# Nudix hydrolase domain-containing protein: a minibinder, swap by swap

The target is a bacterial Nudix hydrolase domain-containing protein, possibly one domain of a longer chain.

Target sequence: MSESLYTHAGGIVIRFEDKRPQYLLVRSSTDMSCWIFPKGHIKPGESPEMAALREVREETGIIAEILSILCESNFAKETERVRVLYFVMRYRESGDALEDREVKWCGYEEAIATLSFDDAREILRKANAFFRSSL

Starting binder: MPSKEELIDRIAAELAGELPEEQKGYADIYRNLVHFRLRENPEMPREELKRQLEEDMRIYMEFAREAGEALGAEAAAAQ

Backbone model:
Amino acid sequence: MSESLYTHAGGIVIRFEDKRPQYLLVRSSTDMSCWIFPKGHIKPGESPEMAALREVREETGIIAEILSILCESNFAKETERVRVLYFVMRYRESGDALEDREVKWCGYEEAIATLSFDDAREILRKANAFFRSSL
Amino acid sequence: MPSKEELIDRIAAELAGELPEEQKGYADIYRNLVHFRLRENPEMPREELKRQLEEDMRIYMEFAREAGEALGAEAAAAQ
């Protein structure tokens, strides 16, 4: 059984409305004034892929499908190193969330303006590049 | 002795060469998916890997059609 290099996993979920891409954002649970991508801890025995899908569902109610690994994000939080593996995902359907967090679908420019952190904006730029290179 | 990365690269190239004609244009994303699956589970049996990659490609190709329509609509609006 291999040890994961990542502590957290998350998802950048893309849907199309009127042939325009929209990205799923959620309020941070630690600072409700902030907008982030859904992510959370990887559980023991859980792959990063499964953790990302689970966290998206639990935090937002969205059921998604993985398209690819997108990138990783690393930062320090108090005494912990946080290593997040992000997946780019396609929206499939809406279900019930387990958490009561505000959720928002944003077009690219609105998402750039809405996200609270520069590293999240860089992740969004990578997701947009992924979308634009998909033919 | 090839490295893990070199071995995964060889497997990815082999499997990409077996793609159906209609999927040959997606070889780059397919190689990335092979790397993803084998990093997650290096001991995955080849038949299970192929089964998962077939589903991965179906999902990606559905997304690519929607993305293509969105890009086309964007270009038309810019004119």

Both the structures and the effects on binding described here were computed by a structure prediction model; none was measured in a laboratory.

## Trial 1: p.Asn32Gln and p.Glu40Gln

With p.Asn32Gln and p.Glu40Gln, both on the binder's helix 2, predicted affinity fell relative to the starting design, which therefore stayed the best design so far. Asn32 had no lasting contact with the target, while Gln32 hydrogen-bonded to the target's Ser68. Glu40 had only grazed Ser47, Pro48 and Glu49, and Gln40 still grazed Ser47 and Glu49. Elsewhere, the binder's Glu55 no longer sat near the target's Glu65, a pairing of like charges. None of this accounts for the poorer result, since the contacts changed little and, if anything, for the better.

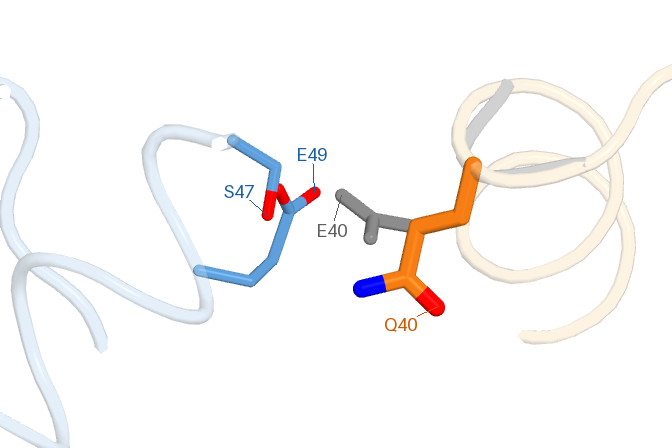
Close-up of p.Glu40Gln, with the old side chain in gray, the new one in orange and the target's Ser47 and Glu49 in blue; the old binder is laid onto the new pose. Dashes in these pictures mark polar contacts in a single prediction; some don't hold up in repeat predictions, and the text doesn't count them.

## Trial 2: p.Ile59Leu and p.Glu74Ala

The pair p.Ile59Leu and p.Glu74Ala, on helix 3, was strongly disfavored by the calculation, and the starting design was kept. Ile59 had rested against the target's Glu65, and Glu74 had formed a salt bridge with its Arg132. After the swaps the model could not place the binder with confidence, so there are no new contacts to compare. Alanine has no charge to offer Arg132, which may have contributed, but the two swaps were not tested apart.

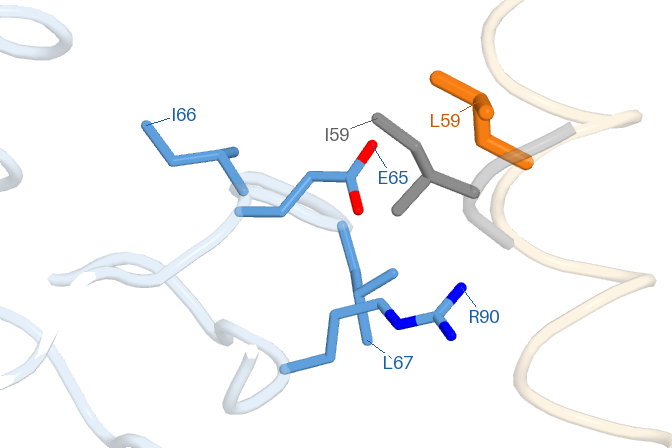
Close-up of p.Ile59Leu with the target's Glu65, Ile66, Leu67 and Arg90.

## Trial 3: p.Glu18Gln and p.Ile29Arg

Combining p.Glu18Gln on helix 1 with p.Ile29Arg on helix 2 gave a better predicted binder, and this became the best design so far. Residue 18 had no lasting contact with the target before or after. Ile29 had only skimmed Ser68 and Phe130, whereas Arg29 lay firmly against Phe130 and its side chain hydrogen-bonded to the backbone of Ser133. The gain probably owes something to arginine being long and polar enough to do both, though the swaps came together.

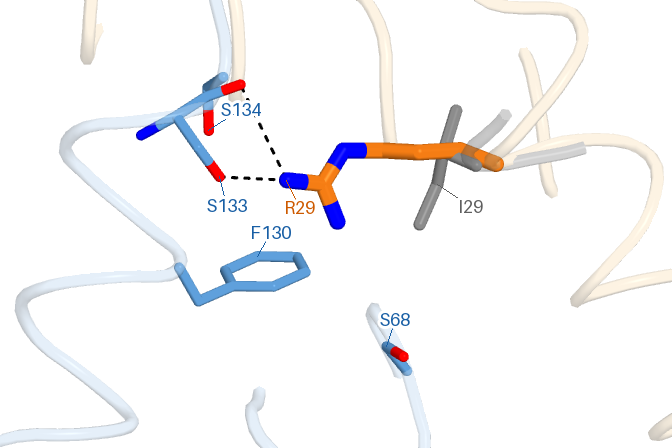
Close-up of p.Ile29Arg with the target's Ser68, Phe130, Ser133 and Ser134.

## Trial 4: p.Phe36Leu and p.Tyr60Asp

Predicted affinity dropped sharply with p.Phe36Leu on helix 2 and p.Tyr60Asp on helix 3, so the Arg29 design remained the best. Phe36 had packed against the target's Glu49, Ile69 and Phe87, and Tyr60 against Phe130. No trustworthy pose came back for the variant. Both swaps gave up an aromatic ring, and aspartate also put a charge where Tyr60 had met an aromatic residue; either could be to blame.

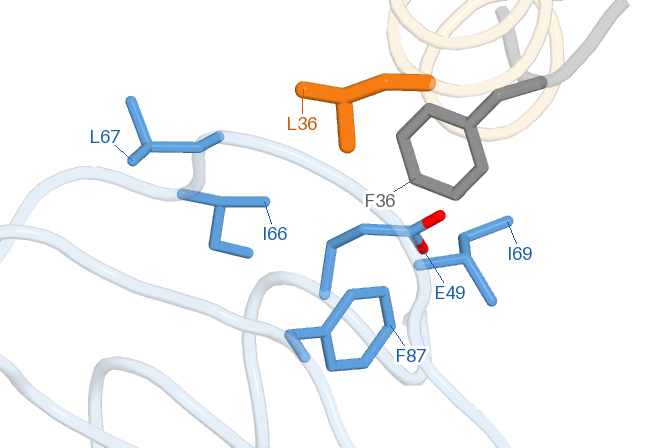
Close-up of p.Phe36Leu with the target's Glu49, Ile66, Leu67, Ile69 and Phe87.

## Trial 5: p.Arg37Gln, p.Glu62Leu and p.Leu71Phe

This trio, p.Arg37Gln on helix 2 with p.Glu62Leu and p.Leu71Phe on helix 3, made a poorer predicted binder, and the best design so far did not change. Here the pose held, so the contacts can be read. Arg37 lost its salt bridge with the target's Glu49, and Glu62 lost its own with Arg90, leaving Leu62 just brushing that residue. Phe71 kept the contacts Leu71 had with Phe131, Arg132 and Leu135 and added Phe16 and Pro21. Ile59 also picked up Arg90, but Phe63 let go of Arg90 and Phe130, and Ala67 of Phe131. Two lost charge pairs plausibly outweighed the extra greasy contact.

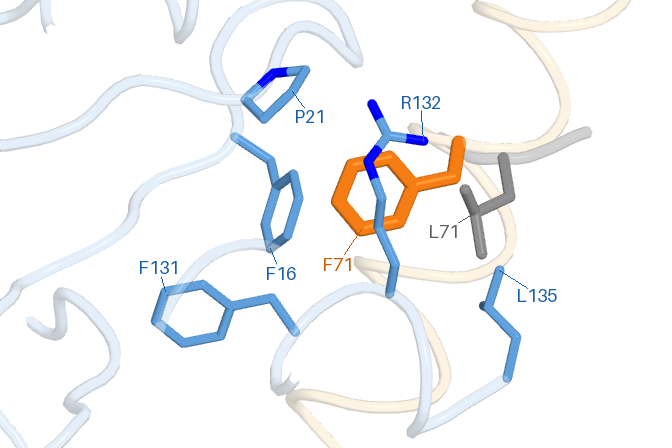
Close-up of p.Leu71Phe with the target's Phe16, Pro21, Phe131, Arg132 and Leu135.

## Trial 6: p.Phe36Lys, p.Glu62Ala and p.Ala67Ile

The swaps p.Phe36Lys on helix 2 and p.Glu62Ala and p.Ala67Ile on helix 3 were heavily disfavored by the calculation and were dropped. Phe36 had been packed against Glu49, Ile69 and Phe87, Glu62 was paired with Arg90, and Ala67 sat against Phe131. The model lost its confident placement of the binder. Lysine's charge is a poor match for Ile69 and Phe87, which is one likely cause among three swaps.

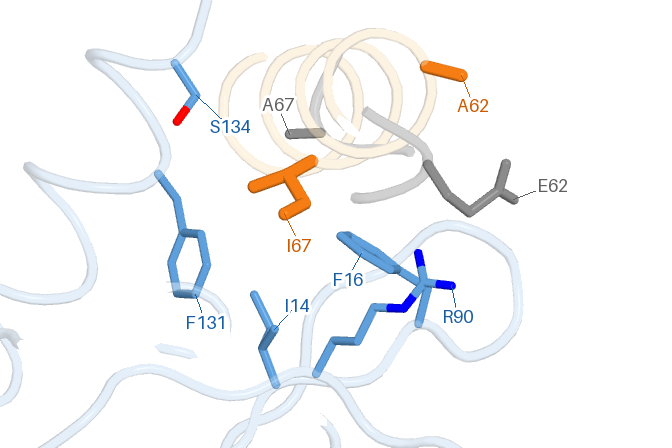
Close-up of p.Ala67Ile and p.Glu62Ala with the target's Ile14, Phe16, Arg90, Phe131 and Ser134.

## Trial 7: p.Phe63Tyr, p.Ala64Ile and p.Ala67Arg

Three neighbors on helix 3 changed together, p.Phe63Tyr, p.Ala64Ile and p.Ala67Arg, and the result was a far poorer predicted binder; the best design so far stood. Phe63 had the broadest set of contacts in the interface, touching the target's Ile14, Phe16, Leu67, Arg90, Phe130, Phe131 and Ser134. Ala64 only grazed Ser134, and Ala67 packed against Phe131. With no reliable pose for the variant, the damage cannot be assigned, but tyrosine's added hydroxyl and the bulk of isoleucine and arginine may all fit badly in a tightly packed region.

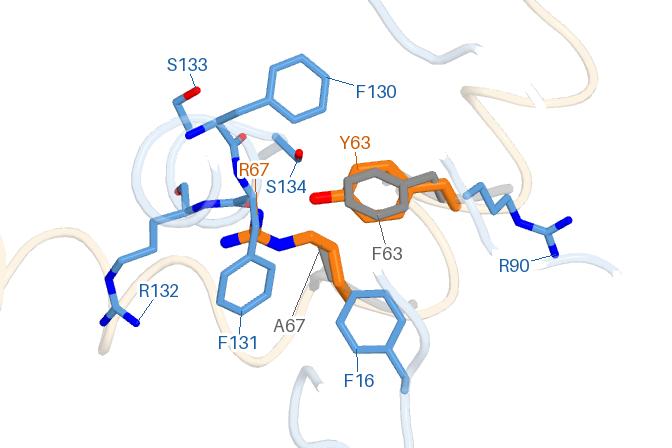
Close-up of p.Phe63Tyr and p.Ala67Arg, the variant laid onto the earlier design's pose, with the target's Phe16, Arg90, Phe130, Phe131, Arg132, Ser133 and Ser134.

## Trial 8: p.Glu62Asp and p.Phe63Leu

With p.Glu62Asp and p.Phe63Leu, side by side on helix 3, predicted affinity fell steeply, and the design went no further. Glu62 had both packed against Arg90 and formed a salt bridge with it, next to Phe63 and its wide hydrophobic contact. Aspartate keeps the negative charge but is shorter, and leucine stays greasy but lacks the ring. The binder could no longer be placed confidently, so charge and greasiness alone were apparently not enough here, though which swap mattered more is unknown.

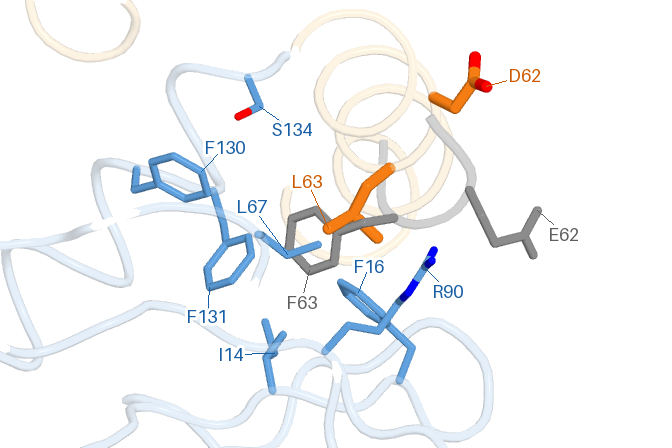
Close-up of p.Phe63Leu and p.Glu62Asp with the target's Ile14, Phe16, Leu67, Arg90, Phe130, Phe131 and Ser134.

## Trial 9: p.Phe36Leu, p.Glu62Gly and p.Phe63Leu

The calculation came out strongly against p.Phe36Leu on helix 2 together with p.Glu62Gly and p.Phe63Leu on helix 3, and the best design so far was retained. These swaps removed two aromatic rings, one facing Ile69 and Phe87 and the other Phe16, Phe130 and Phe131, along with the charge that paired with Arg90. Once more the predicted pose was unreliable. Losing that much contact surface and a salt bridge at once is a reasonable explanation, but it doesn't rank the three.

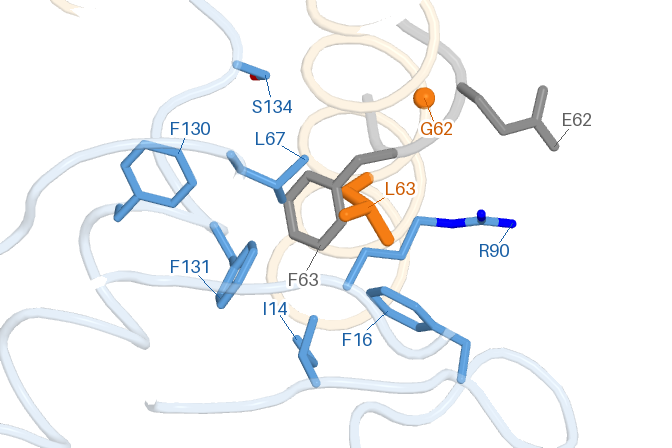
Close-up of p.Phe63Leu and p.Glu62Gly with the target's Ile14, Phe16, Leu67, Arg90, Phe130, Phe131 and Ser134.

## Trial 10: p.Glu66Arg and p.Ala70Ser

Changing helix 3 by p.Glu66Arg and p.Ala70Ser yielded a much poorer predicted binder, which was set aside. Glu66 had packed against the target's Phe16 and formed a salt bridge with Arg90; Ala70 had nestled against Phe16, Lys19 and Phe131. The new pose could not be trusted. The likeliest culprit is Arg66, since it would set a positive charge near the positive Arg90, but Ser70 was never tested without it.

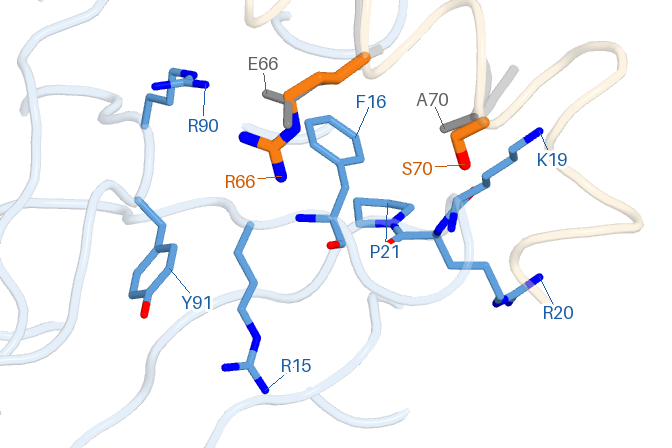
Close-up of p.Ala70Ser and p.Glu66Arg, the variant laid onto the earlier design's pose, with the target's Arg15, Phe16, Lys19, Arg20, Pro21, Arg90 and Tyr91.

## Trial 11: p.Arg37Tyr, p.Glu62His and p.Ala67Phe

For p.Arg37Tyr on helix 2 with p.Glu62His and p.Ala67Phe on helix 3, predicted affinity was far lower, and the best design so far was unchanged. The old residues had supplied a salt bridge to Glu49, another to Arg90, and a small surface against Phe131. The model found no dependable pose for the new ones. Neither tyrosine nor histidine replaces the lost charge pairing, and phenylalanine is much larger than alanine, so any of the three might be responsible.

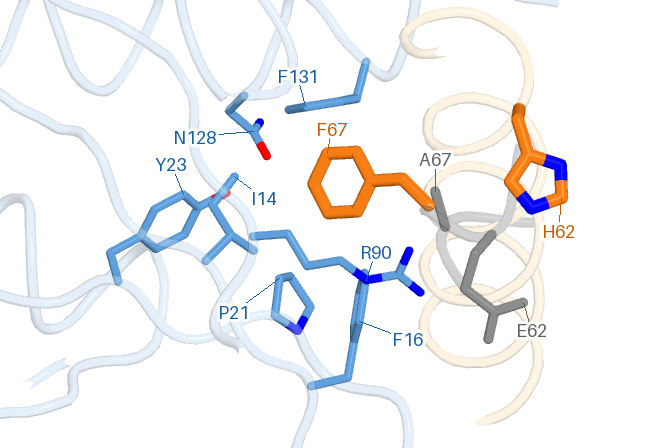
Close-up of p.Ala67Phe and p.Glu62His with the target's Ile14, Phe16, Pro21, Tyr23, Arg90, Asn128 and Phe131.

## Trial 12: p.Arg29His and p.Leu71Trp

Swapping in p.Arg29His on helix 2 and p.Leu71Trp on helix 3 left predicted affinity about where it was, so the best design so far was not replaced. His29 still packed against Phe130 but lost the hydrogen bond to the backbone of Ser133. Trp71 kept Leu71's contacts with Phe131, Arg132 and Leu135 and reached Ile14, Phe16 and Pro21 as well. Ala67 gained Phe16 but left Phe131, Ala70 also left Phe131, and Phe63 left Phe130. The large ring's gains may simply have been offset by these losses.

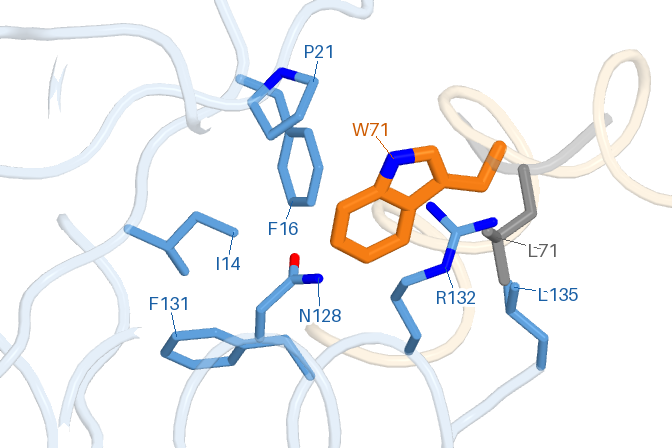
Close-up of p.Leu71Trp with the target's Ile14, Phe16, Pro21, Asn128, Phe131, Arg132 and Leu135.

## Trial 13: p.Glu22Pro, p.Glu40Gln and p.Asp56Gln

The set p.Glu22Pro and p.Glu40Gln on helix 2 with p.Asp56Gln on helix 3 was favored by the calculation and became the best design so far. Pro22 grazed Leu135, where Glu22 had touched nothing steadily. Gln40 now packed against Pro48, which Glu40 had only skimmed, and the side chain of Gln56 hydrogen-bonded to the backbone of Ile66, where Asp56 had made no lasting contact. Nearby, Tyr26 gained Ser134, Leu33 gained Ile66, and Phe36 traded Glu49 for Pro48, while Tyr60 lost Phe130. Neutral glutamines may suit these spots better than acids, but p.Glu40Gln had also been part of the losing pair in Trial 1, so it can't be credited by itself.

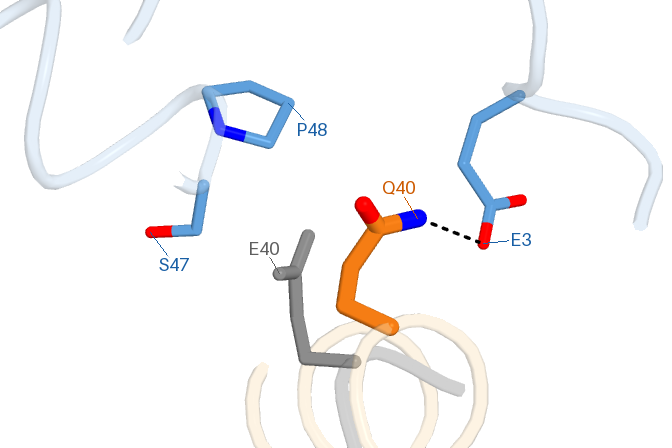
Close-up of p.Glu40Gln with the target's Glu3, Ser47 and Pro48.

## Trial 14: p.Asn32Gln and p.Gly68Leu

Adding p.Asn32Gln on helix 2 and p.Gly68Leu on helix 3 raised predicted affinity, and the new version was carried forward. Gln32 packed against the target's Ile69, where Asn32 had no steady contact; the longer side chain may explain the added reach. Leu68 made no lasting contact, and Gly68 had only brushed Leu135. Around them, Pro22's backbone hydrogen-bonded to Ser133, and Tyr26 packed against Phe130 and used its side chain to hydrogen-bond to the backbone of Phe131, giving up Ser134. Arg29 lost its bond to Ser133, and Ala70 its contact with Lys19. In Trial 1 the same p.Asn32Gln was in a losing pair, so its value seems to depend on its surroundings.

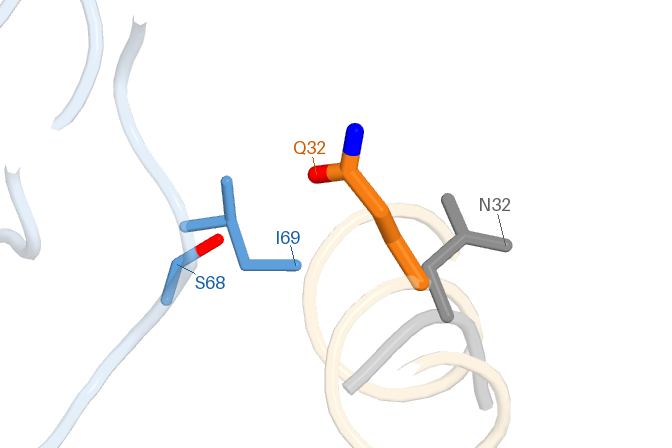
Close-up of p.Asn32Gln with the target's Ser68 and Ile69.

## Trial 15: p.Arg39His and p.Arg58Lys

The swaps p.Arg39His on helix 2 and p.Arg58Lys on helix 3 made essentially no difference to predicted affinity, and the best design so far stayed in place. Arg39 had formed a salt bridge with the target's Glu3, which His39 did not keep. Arg58 had paired with Glu65 while sitting uncomfortably close to the positive Arg90; Lys58 held neither contact. Ile59 also lost Leu67. These outlying charge pairs seem to contribute little, perhaps because losing the one at 58 also relieved a repulsion.

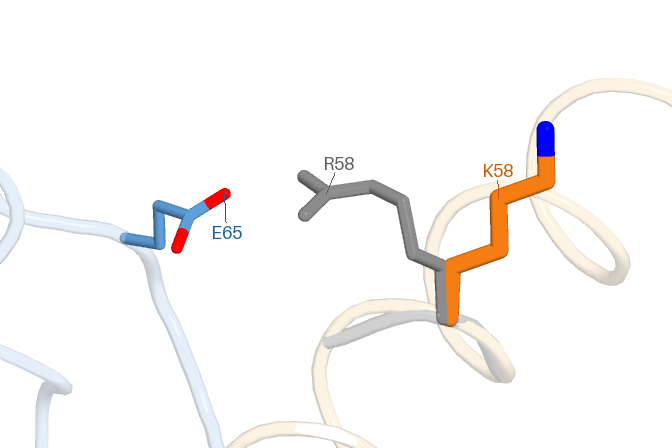
Close-up of p.Arg58Lys with the target's Glu65.

## Trial 16: p.Gly25Tyr and p.Ile59Lys

Introducing p.Gly25Tyr on helix 2 and p.Ile59Lys on helix 3 produced a far poorer predicted binder, and the best design so far was kept. Gly25 had grazed Ser133, and Tyr25 grazed Leu135 instead. Lys59 still packed against Glu65 but lost Leu67, as might be expected when a charged side chain replaces a greasy one. The whole pose shifted: Pro22 and Tyr26 lost their hydrogen bonds to Ser133 and Phe131, and Tyr26 its packing on Phe130. Arg29 regained Ser133, Gln56 bonded to the backbone of Leu67 instead of Ile66, and Leu68 met Leu135. Either swap could have caused the shift.

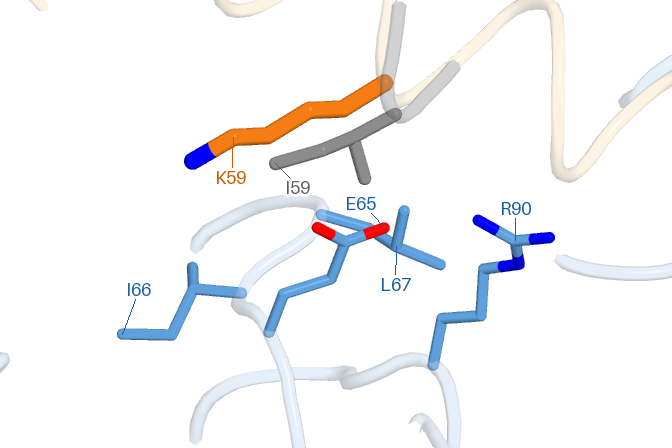
Close-up of p.Ile59Lys with the target's Glu65, Ile66, Leu67 and Arg90.

## The final design

The best design overall was the one from Trial 14, and the calculation ranked it far above the start. It carries p.Glu18Gln, p.Glu22Pro, p.Ile29Arg, p.Asn32Gln, p.Glu40Gln, p.Asp56Gln and p.Gly68Leu.

Final binder: MPSKEELIDRIAAELAGQLPEPQKGYADRYRQLVHFRLRQNPEMPREELKRQLEEQMRIYMEFAREALEALGAEAAAAQ

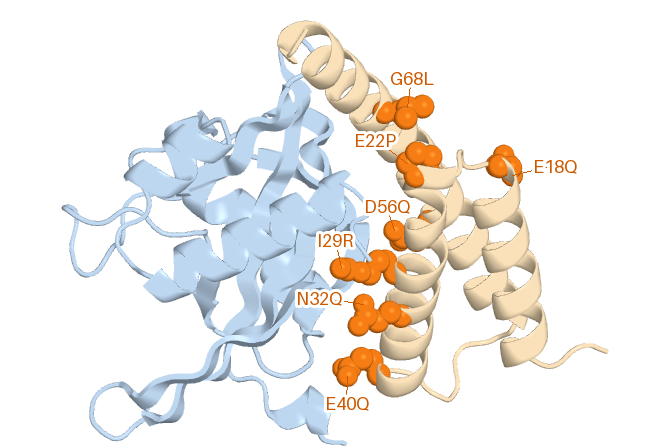
The whole final complex, with the target in pale blue, the binder in pale orange and the side chains that differ from the start shown as orange spheres.

## What this target wants from a binder

The predictions favor a greasy, aromatic center. Phe63 lies among the target's Ile14, Phe16, Leu67, Phe130 and Phe131, and Phe36 covers Ile69 and Phe87. Every design that replaced either one fared far worse, even with leucine or tyrosine, though always alongside other swaps. Ile59 also looks best left alone, since both leucine and lysine appeared in heavily disfavored pairs.

Beside that center, the target's Arg90 calls for negative charge. Glu62 and Glu66 both pair with it, and no design that changed either did well. Shortening Glu62 to aspartate did not rescue it, and arginine at 66 is best avoided. Arg37, facing Glu49, likewise seems worth keeping. The evidence for all three comes from combined swaps.

Against Phe131, position 67 appears to need a small residue: isoleucine, arginine and phenylalanine all featured in strongly disfavored designs. Position 71 is more forgiving of size, as tryptophan came through with no net change, but larger rings there brought no gain.

The improvements came from residues that had made little or no steady contact. Arginine at 29 and glutamine at 32, 40 and 56 accompanied better predictions, as did proline at 22 and leucine at 68, though none was tested alone, and the glutamines at 32 and 40 did not help when paired in the starting design. The outer charges at 39 and 58 appear to be optional. Overall, the predictions favor keeping the aromatic center and its acidic neighbors intact, and looking for gains in the loosely engaged positions around them.